# Fitting a nanobody to a MarR family regulator

The starting design is a 112-residue nanobody that lies against helices and loops of its target, a DNA-binding MarR family transcriptional regulator from Breznakia. All structures and binding outcomes here are computed, not measured.

Target: MDVTLIEKCERLSAETNELAFALMRPFYEEYGINYLKLSVLREISKSDSITLNMLANKLSKAAANLSVVITTMEEEGYVKRTRSVNDKRITFIQIDKKGKEISEKSYNYIAEVFDNVLSNGNELDVLVKALEDYRDKLLTAIEK

Starting nanobody: EVQLVESGGGLVQAGGSLRLSCVASGIKFSRLENAWYRQPPGNERDWVATIYLKNLYFADSVKGRFTVSRDNAKNTLYLQMNSLEPEDTATYYCWDEDNEIWGQGTLVTVSS

Predicted complex (target, then binder):
Amino acid sequence: MDVTLIEKCERLSAETNELAFALMRPFYEEYGINYLKLSVLREISKSDSITLNMLANKLSKAAANLSVVITTMEEEGYVKRTRSVNDKRITFIQIDKKGKEISEKSYNYIAEVFDNVLSNGNELDVLVKALEDYRDKLLTAIEK
Amino acid sequence: EVQLVESGGGLVQAGGSLRLSCVASGIKFSRLENAWYRQPPGNERDWVATIYLKNLYFADSVKGRFTVSRDNAKNTLYLQMNSLEPEDTATYYCWDEDNEIWGQGTLVTVSS
């Protein structure tokens, strides 16, 4: 096992996350939204059936702290609380109209920023698959 | 062809048990997130249960009665349903996050 390559993977992951944040900073400033709020919108866009506890786990946040953020986002028009049609005791966090609009603008911003950096989508497909495989190996190691 | 196929549905008496299976073909199941949904006759599809990493989440109506598991070696997701009630009557669907696909559904009918 080449531990220097494992260390390099960890360092590159941290560096790429920092660079991605830096690329997004003008967007955050222009629209008055932060990383956590945008992350909420991206998670709830994947499913219409996400509870607060599920979302808190996915974002590695305490449910009480996230509840405050969700209440603010609801007041801002980004999200809404919706009861399950068949079980009204369940409350889901769902994306609302303003949340959809800002999410689409964020994807358009990302596409514009990367327009001259990436020649085609195949580069990212290979990277995504490699990262998924690596994630699965790490999960296997954790399960021991 | 890439698809999810549910099985194990059928007619069962109230209080009984069923185990549903969902087998992925053409792809491997996500090891991050899978879910079960159900659509009662004449109603909208409703969330039942989610497995995210090692955490299990359930709708209140099934909590304590249903459980979810994955067998990565068999590329299969399971839903164990115990103490079934007539209100559990629905077509059950599985869902996979990484591939963003739904299964075809398996009908469960719970008679009194």

Residues are numbered sequentially along each chain, not by an antibody convention. Of the nanobody's three binding loops, CDR1 reaches the target's D136 to E143, CDR2 covers its M54, N57 and K58, and CDR3 meets its K46 and R135. The framework adds contacts around target S49 and D87. Each step makes substitutions in the nanobody and is compared with the best design so far.

## 1. L53V and Y57V

Q: In CDR2, L53 rests on target L139, while Y57 lies against target M54 and hydrogen-bonds to target N57. What happens if both become valine?

A: The variant is predicted to bind more weakly, and it cannot be placed reliably on the target. Valine is shorter than either original and lacks tyrosine's hydroxyl, so both positions may lose contact.

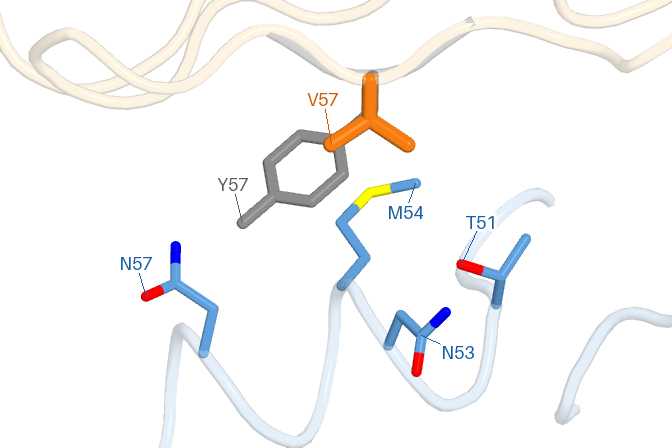
Y57V overlaid on the earlier pose near target N53, M54 and N57, with the old side chain gray, the new one orange and target residues blue. These views use one predicted model apiece and draw its polar contacts as dashes; the description keeps to bonds found in a majority of the models.

## 2. R31Q and Y57Q

Q: R31 in CDR1 forms a salt bridge with target E143, hydrogen-bonds to the target's T140 and D136 backbone, and touches its L139. Can glutamine replace both R31 and Y57, the partner of target M54 and N57?

A: Predicted affinity is lower, with no dependable pose. Glutamine can hydrogen-bond, but the missing charge or aromatic ring may matter more.

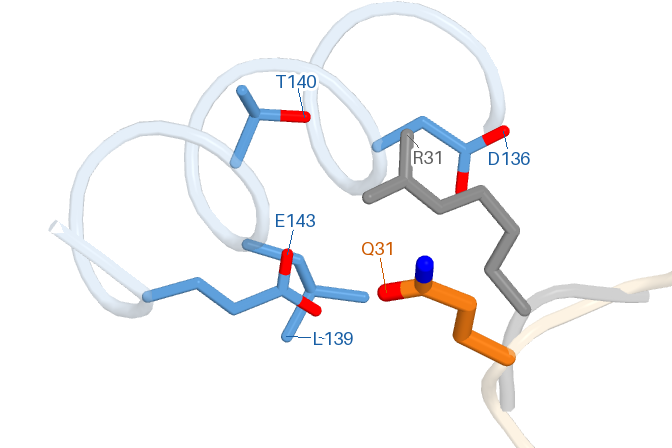
R31Q overlaid on the earlier pose beside target D136, L139, T140 and E143.

## 3. L32D

Q: L32 in CDR1 only grazes target R135. What does a negative charge do here?

A: It makes a poorer predicted binder, whose placement is uncertain. Aspartate could in principle pair with arginine, but the loop may need a nonpolar residue here to hold its shape.

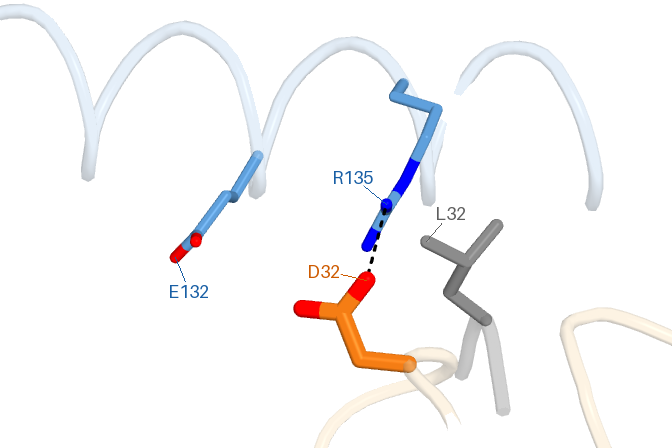
L32D near target E132 and R135.

## 4. R31Y and T50Y

Q: R31 bonds to the target helix carrying E143, and T50 in CDR2 sits against target M54. How does tyrosine fare at both?

A: The modelled interface deteriorates, leaving no clear contacts to inspect. Tyrosine cannot keep arginine's salt bridge and may crowd threonine's space; either could be responsible.

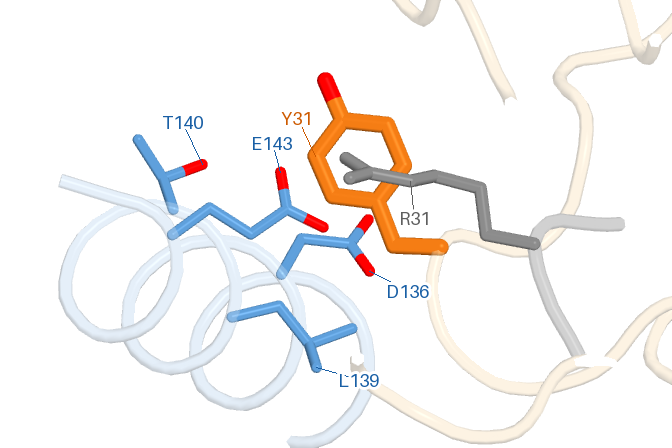
R31Y beside target D136, L139, T140 and E143.

## 5. K54R and A59S

Q: In CDR2, K54 leans on target E143 and A59 brushes target I90. What follows from swapping in arginine and serine?

A: The pair is expected to reduce affinity. Both substitutions are chemically mild, and without a trustworthy pose the contacts offer no explanation.

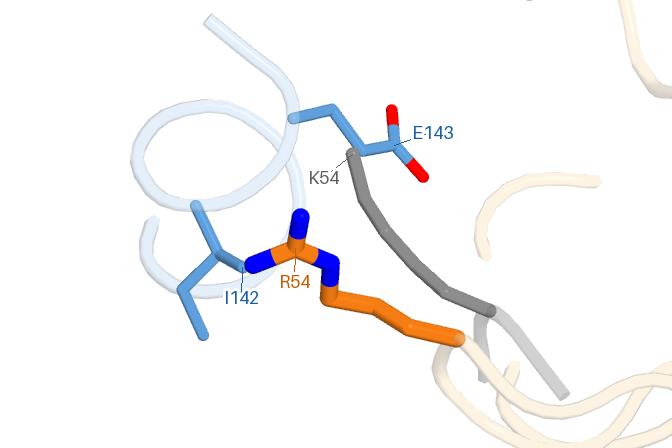
K54R near target I142 and E143.

## 6. R31Y and L32A

Q: R31 spans target D136 to E143, and its neighbour L32 skims target R135. What if they become tyrosine and alanine?

A: Binding is predicted to be weaker, and the nanobody's position is unresolved. The cause may be the lost charge, the reduced nonpolar bulk, or both.

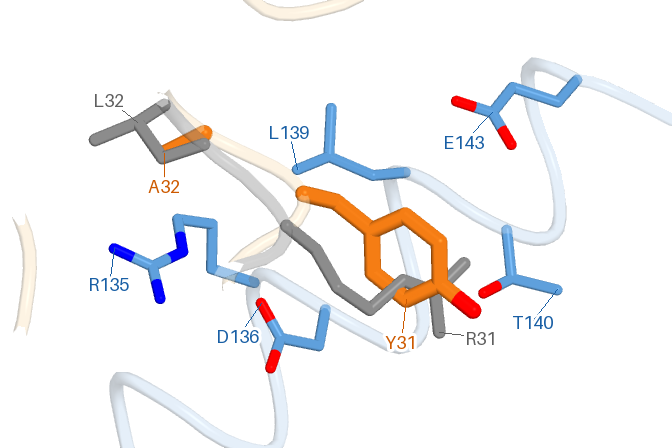
R31Y and L32A with target R135, D136, L139, T140 and E143.

## 7. R31H and T50L

Q: R31 pairs with target E143, while T50 touches target M54. How do histidine and leucine compare?

A: This is a poorer predicted binder, with no settled orientation. Histidine is shorter than arginine and mostly uncharged, so it probably cannot make the same bonds, though leucine's extra size could also contribute.

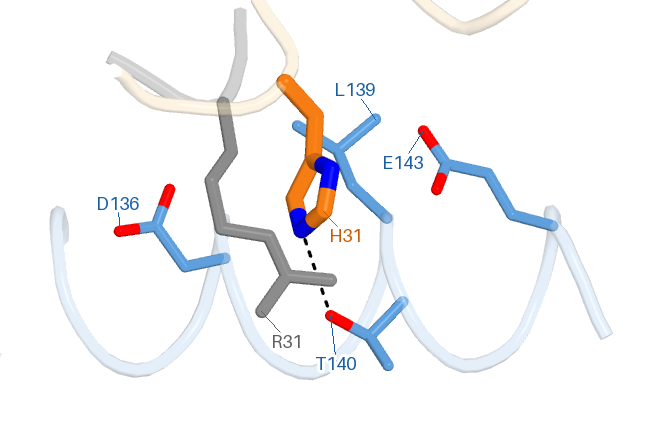
R31H beside target D136, L139, T140 and E143.

## 8. R31L and Y52E

Q: R31 contacts target L139 alongside its polar partners, and Y52 in CDR2 lies along target K58. What do leucine and glutamate bring?

A: Predicted affinity falls, and no reliable pose emerges. Leucine cannot reproduce arginine's polar bonds, and glutamate, despite complementing lysine's charge, may be a poor substitute for a broad ring.

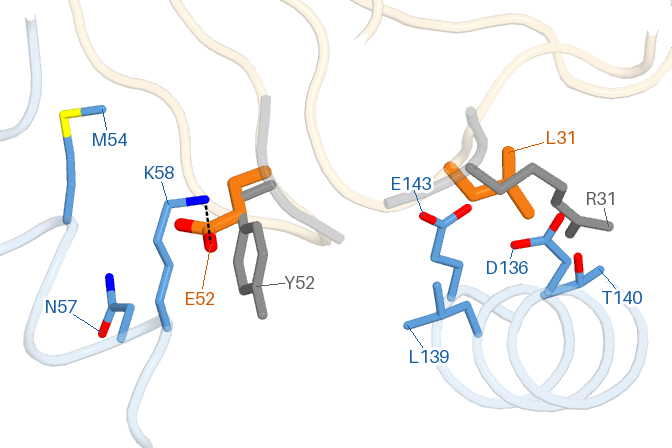
R31L and Y52E with target residues including K58, D136, L139 and E143.

## 9. Y52E and D98R

Q: Y52 touches target K58, while D98 in CDR3 forms a salt bridge with target R135 close to the negative target E132. What if they become glutamate and arginine?

A: The variant is predicted to bind more weakly, in an uncertain arrangement. Arginine might attract E132 but repel R135, and the tyrosine ring is gone too. The starting design remains the best design so far.

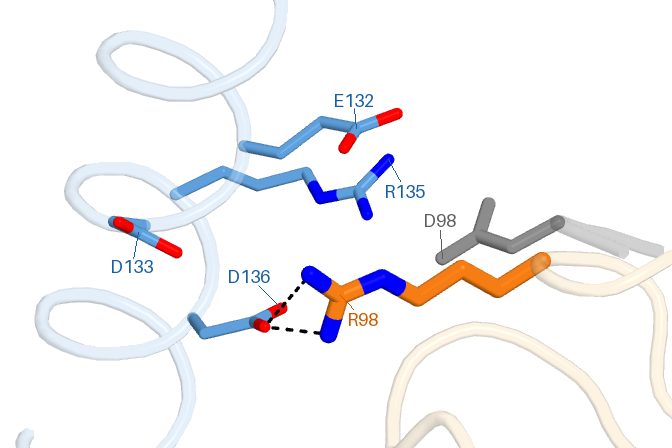
D98R near target E132, D133, R135 and D136.

## 10. E33F and D98S

Q: E33 in CDR1 makes a salt bridge with target K58, as D98 does with target R135. What happens with phenylalanine and serine instead?

A: Predicted affinity is about the same, and neither substitution is kept. F33 lies against target M54 and K58, while S98 hardly reaches target R135. New nonpolar contact may offset the lost salt bridges, although contacts also shift elsewhere.

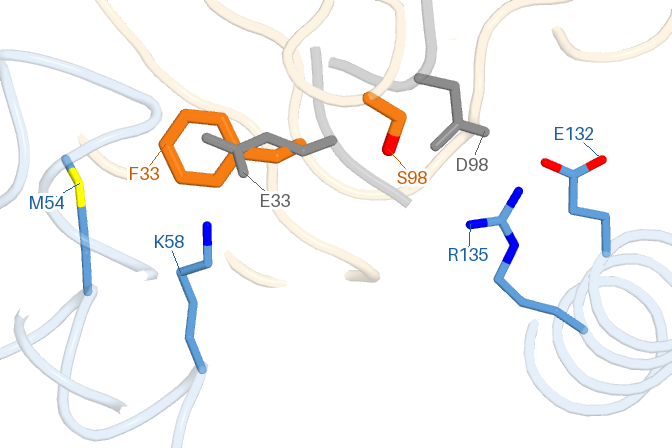
E33F and D98S with target M54, K58, E132 and R135.

## 11. E33W and E97R

Q: E33 pairs with target K58, and E97 in CDR3 pairs with target K46. How do tryptophan and arginine fare in their places?

A: The modelled interface improves, and both substitutions are carried forward. W33 covers target I50, M54 and K58, a patch whose nonpolar surface plausibly suits a large ring. R97 lies along target K46 and reaches target E43, making a salt bridge and a hydrogen bond to its backbone. Either substitution could drive the gain.

Elsewhere, nanobody L32 replaces L53 against target L139, nanobody N72 gains a hydrogen bond to target E143, and R31 loses some contact with target D136.

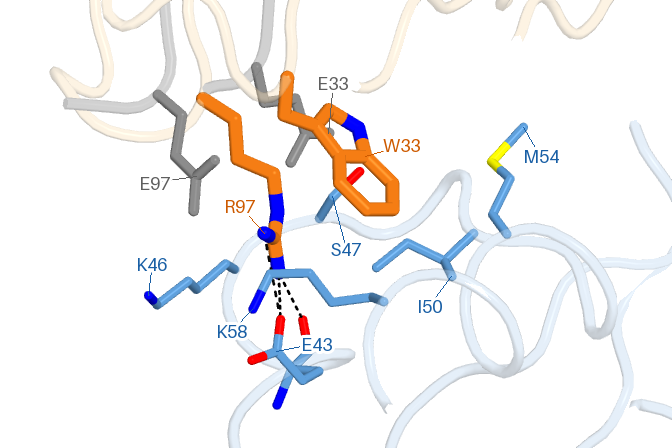
E97R and E33W with target E43, K46, I50, M54 and K58.

## 12. E100Q

Q: E100 in CDR3 has no lasting contact with the target. Does changing its acid to an amide matter?

A: The variant is predicted to bind more tightly and becomes the best design so far. Q100 hydrogen-bonds to the backbone of target K46. The likely reason is that an amide can donate a hydrogen bond to a backbone carbonyl, which charged glutamate cannot.

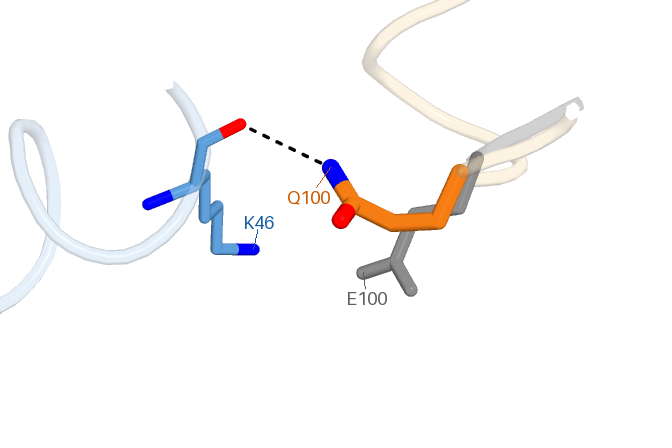
E100Q beside target K46.

## 13. W33M and K54D

Q: W33 covers target I50, M54 and K58, while K54 touches target E143 and now hydrogen-bonds to the backbone of target I142. What do methionine and aspartate do here?

A: Predicted affinity is far lower, the pose becomes unreliable, and the pair is dropped. Methionine offers less surface than tryptophan, and aspartate may be repelled by E143, but this step cannot separate the two effects.

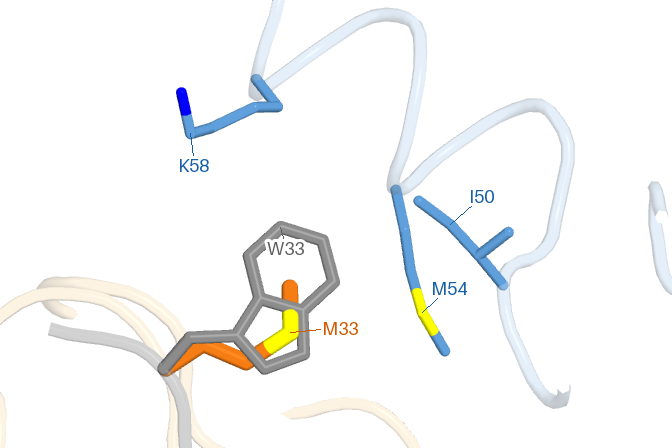
W33M overlaid on the earlier pose beside target I50, M54 and K58.

## 14. L32V and N99K

Q: L32 now rests on target L139, and N99 in CDR3 has no consistent target partner. What if they become valine and lysine?

A: The result is a better predicted binder, so both stay. V32 sits against target R135, and K99 makes only glancing contact with target E132. Valine may fit the loop better, or lysine may add a loose attraction to the acidic surface; the contacts do not settle it.

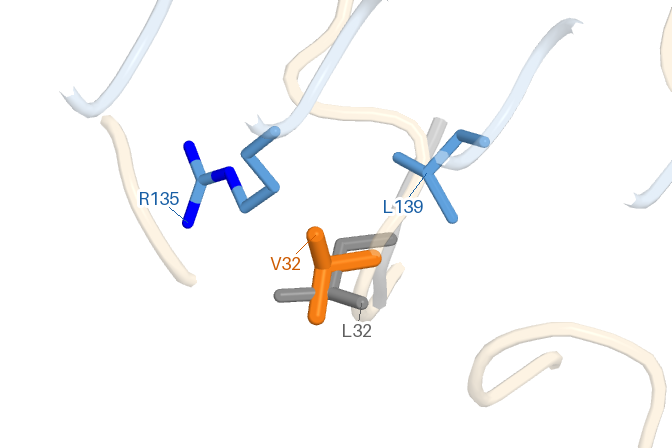
L32V near target R135 and L139.

## 15. V32G and Y52N

Q: V32 contacts target R135, and Y52 lies across target N57 and K58. How do the smaller glycine and asparagine compare?

A: The modelled interface deteriorates sharply, with no credible placement, and neither is kept. Glycine may loosen CDR1, while asparagine probably covers less of the target than tyrosine's ring.

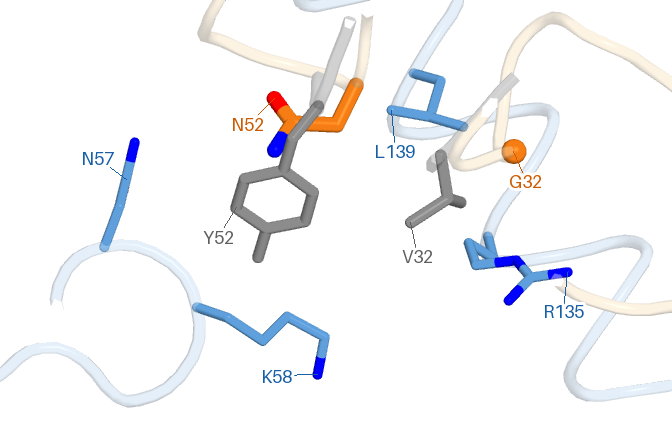
Y52N and V32G overlaid on the earlier pose with target N57, K58, R135 and L139.

## 16. N55S and A59G

Q: In CDR2, N55 just reaches target N57, and A59 brushes target D87 and I90. What comes of trimming them to serine and glycine?

A: Together they are expected to enhance affinity, and both are adopted. S55 hydrogen-bonds to target N57, while G59 keeps only faint contact with target D87. The new bond is a plausible cause, but glycine's backbone freedom could also help.

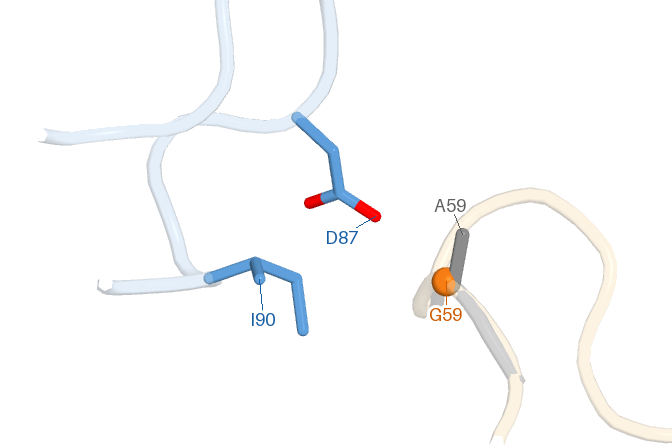
A59G near target D87 and I90.

## 17. S55L and D98R

Q: S55 hydrogen-bonds to target N57, and D98 pairs with target R135 near target E132. What happens with leucine and arginine?

A: The variant is predicted to bind much more weakly and is set aside. Its pose is unclear, but leucine cannot make serine's side-chain hydrogen bond, and arginine probably turns attraction to R135 into repulsion.

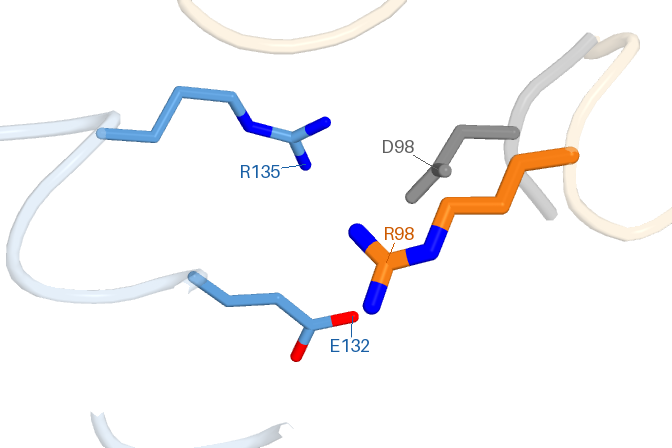
D98R overlaid on the earlier pose beside target E132 and R135.

## The resulting design

The best design overall comes from step 16 and carries L32V, E33W, N55S, A59G, E97R, N99K and E100Q. It is a far better predicted binder than the start, though confidence in its modelled interface is only moderate.

Final nanobody: EVQLVESGGGLVQAGGSLRLSCVASGIKFSRVWNAWYRQPPGNERDWVATIYLKSLYFGDSVKGRFTVSRDNAKNTLYLQMNSLEPEDTATYYCWDRDKQIWGQGTLVTVSS

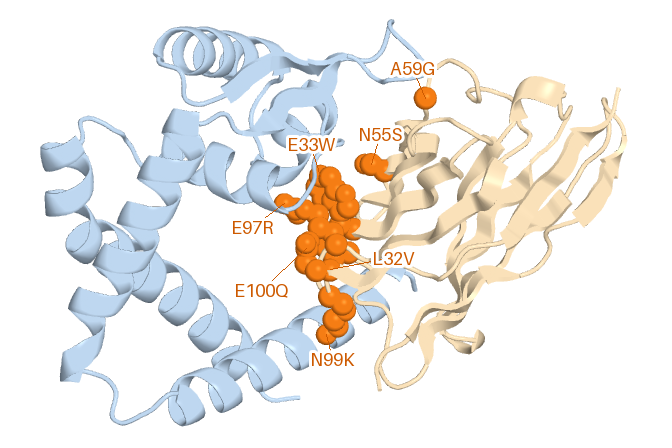
The whole final complex, with the target pale blue, the nanobody pale orange and side chains that differ from the start as orange spheres.

## What this target wants from a binder

The predictions favor aromatic side chains around the target's I50, M54, N57 and K58. The nanobody supplies W33, Y52, Y57 and framework W47, with the small T50 alongside. Its framework also holds the target's loops, through Y37 at target S49, D46 at target S84, and D60 and S61 at target D87.

Around that patch, they favor matched charges and hydrogen-bond donors. Nanobody R31 and K28 meet the acidic target helix bearing D136 and E143, R97 pairs with target E43, and D98 with target R135. A compact nonpolar residue appears to suit nanobody position 32, and a small polar one position 55. Glutamine at 100, bonding to the target's K46 backbone, is the only gain traced to a single substitution.

The predictions argue against aspartate at nanobody position 32. Every variant that replaces R31, T50, Y52, K54 or Y57, or puts arginine at 98, also has lower predicted affinity, though each carries a second substitution that may share the blame. Yet not every salt bridge needs preserving: the modelled interface improves when two acidic residues give way to a broad ring at 33 and an arginine at 97 that finds a different partner.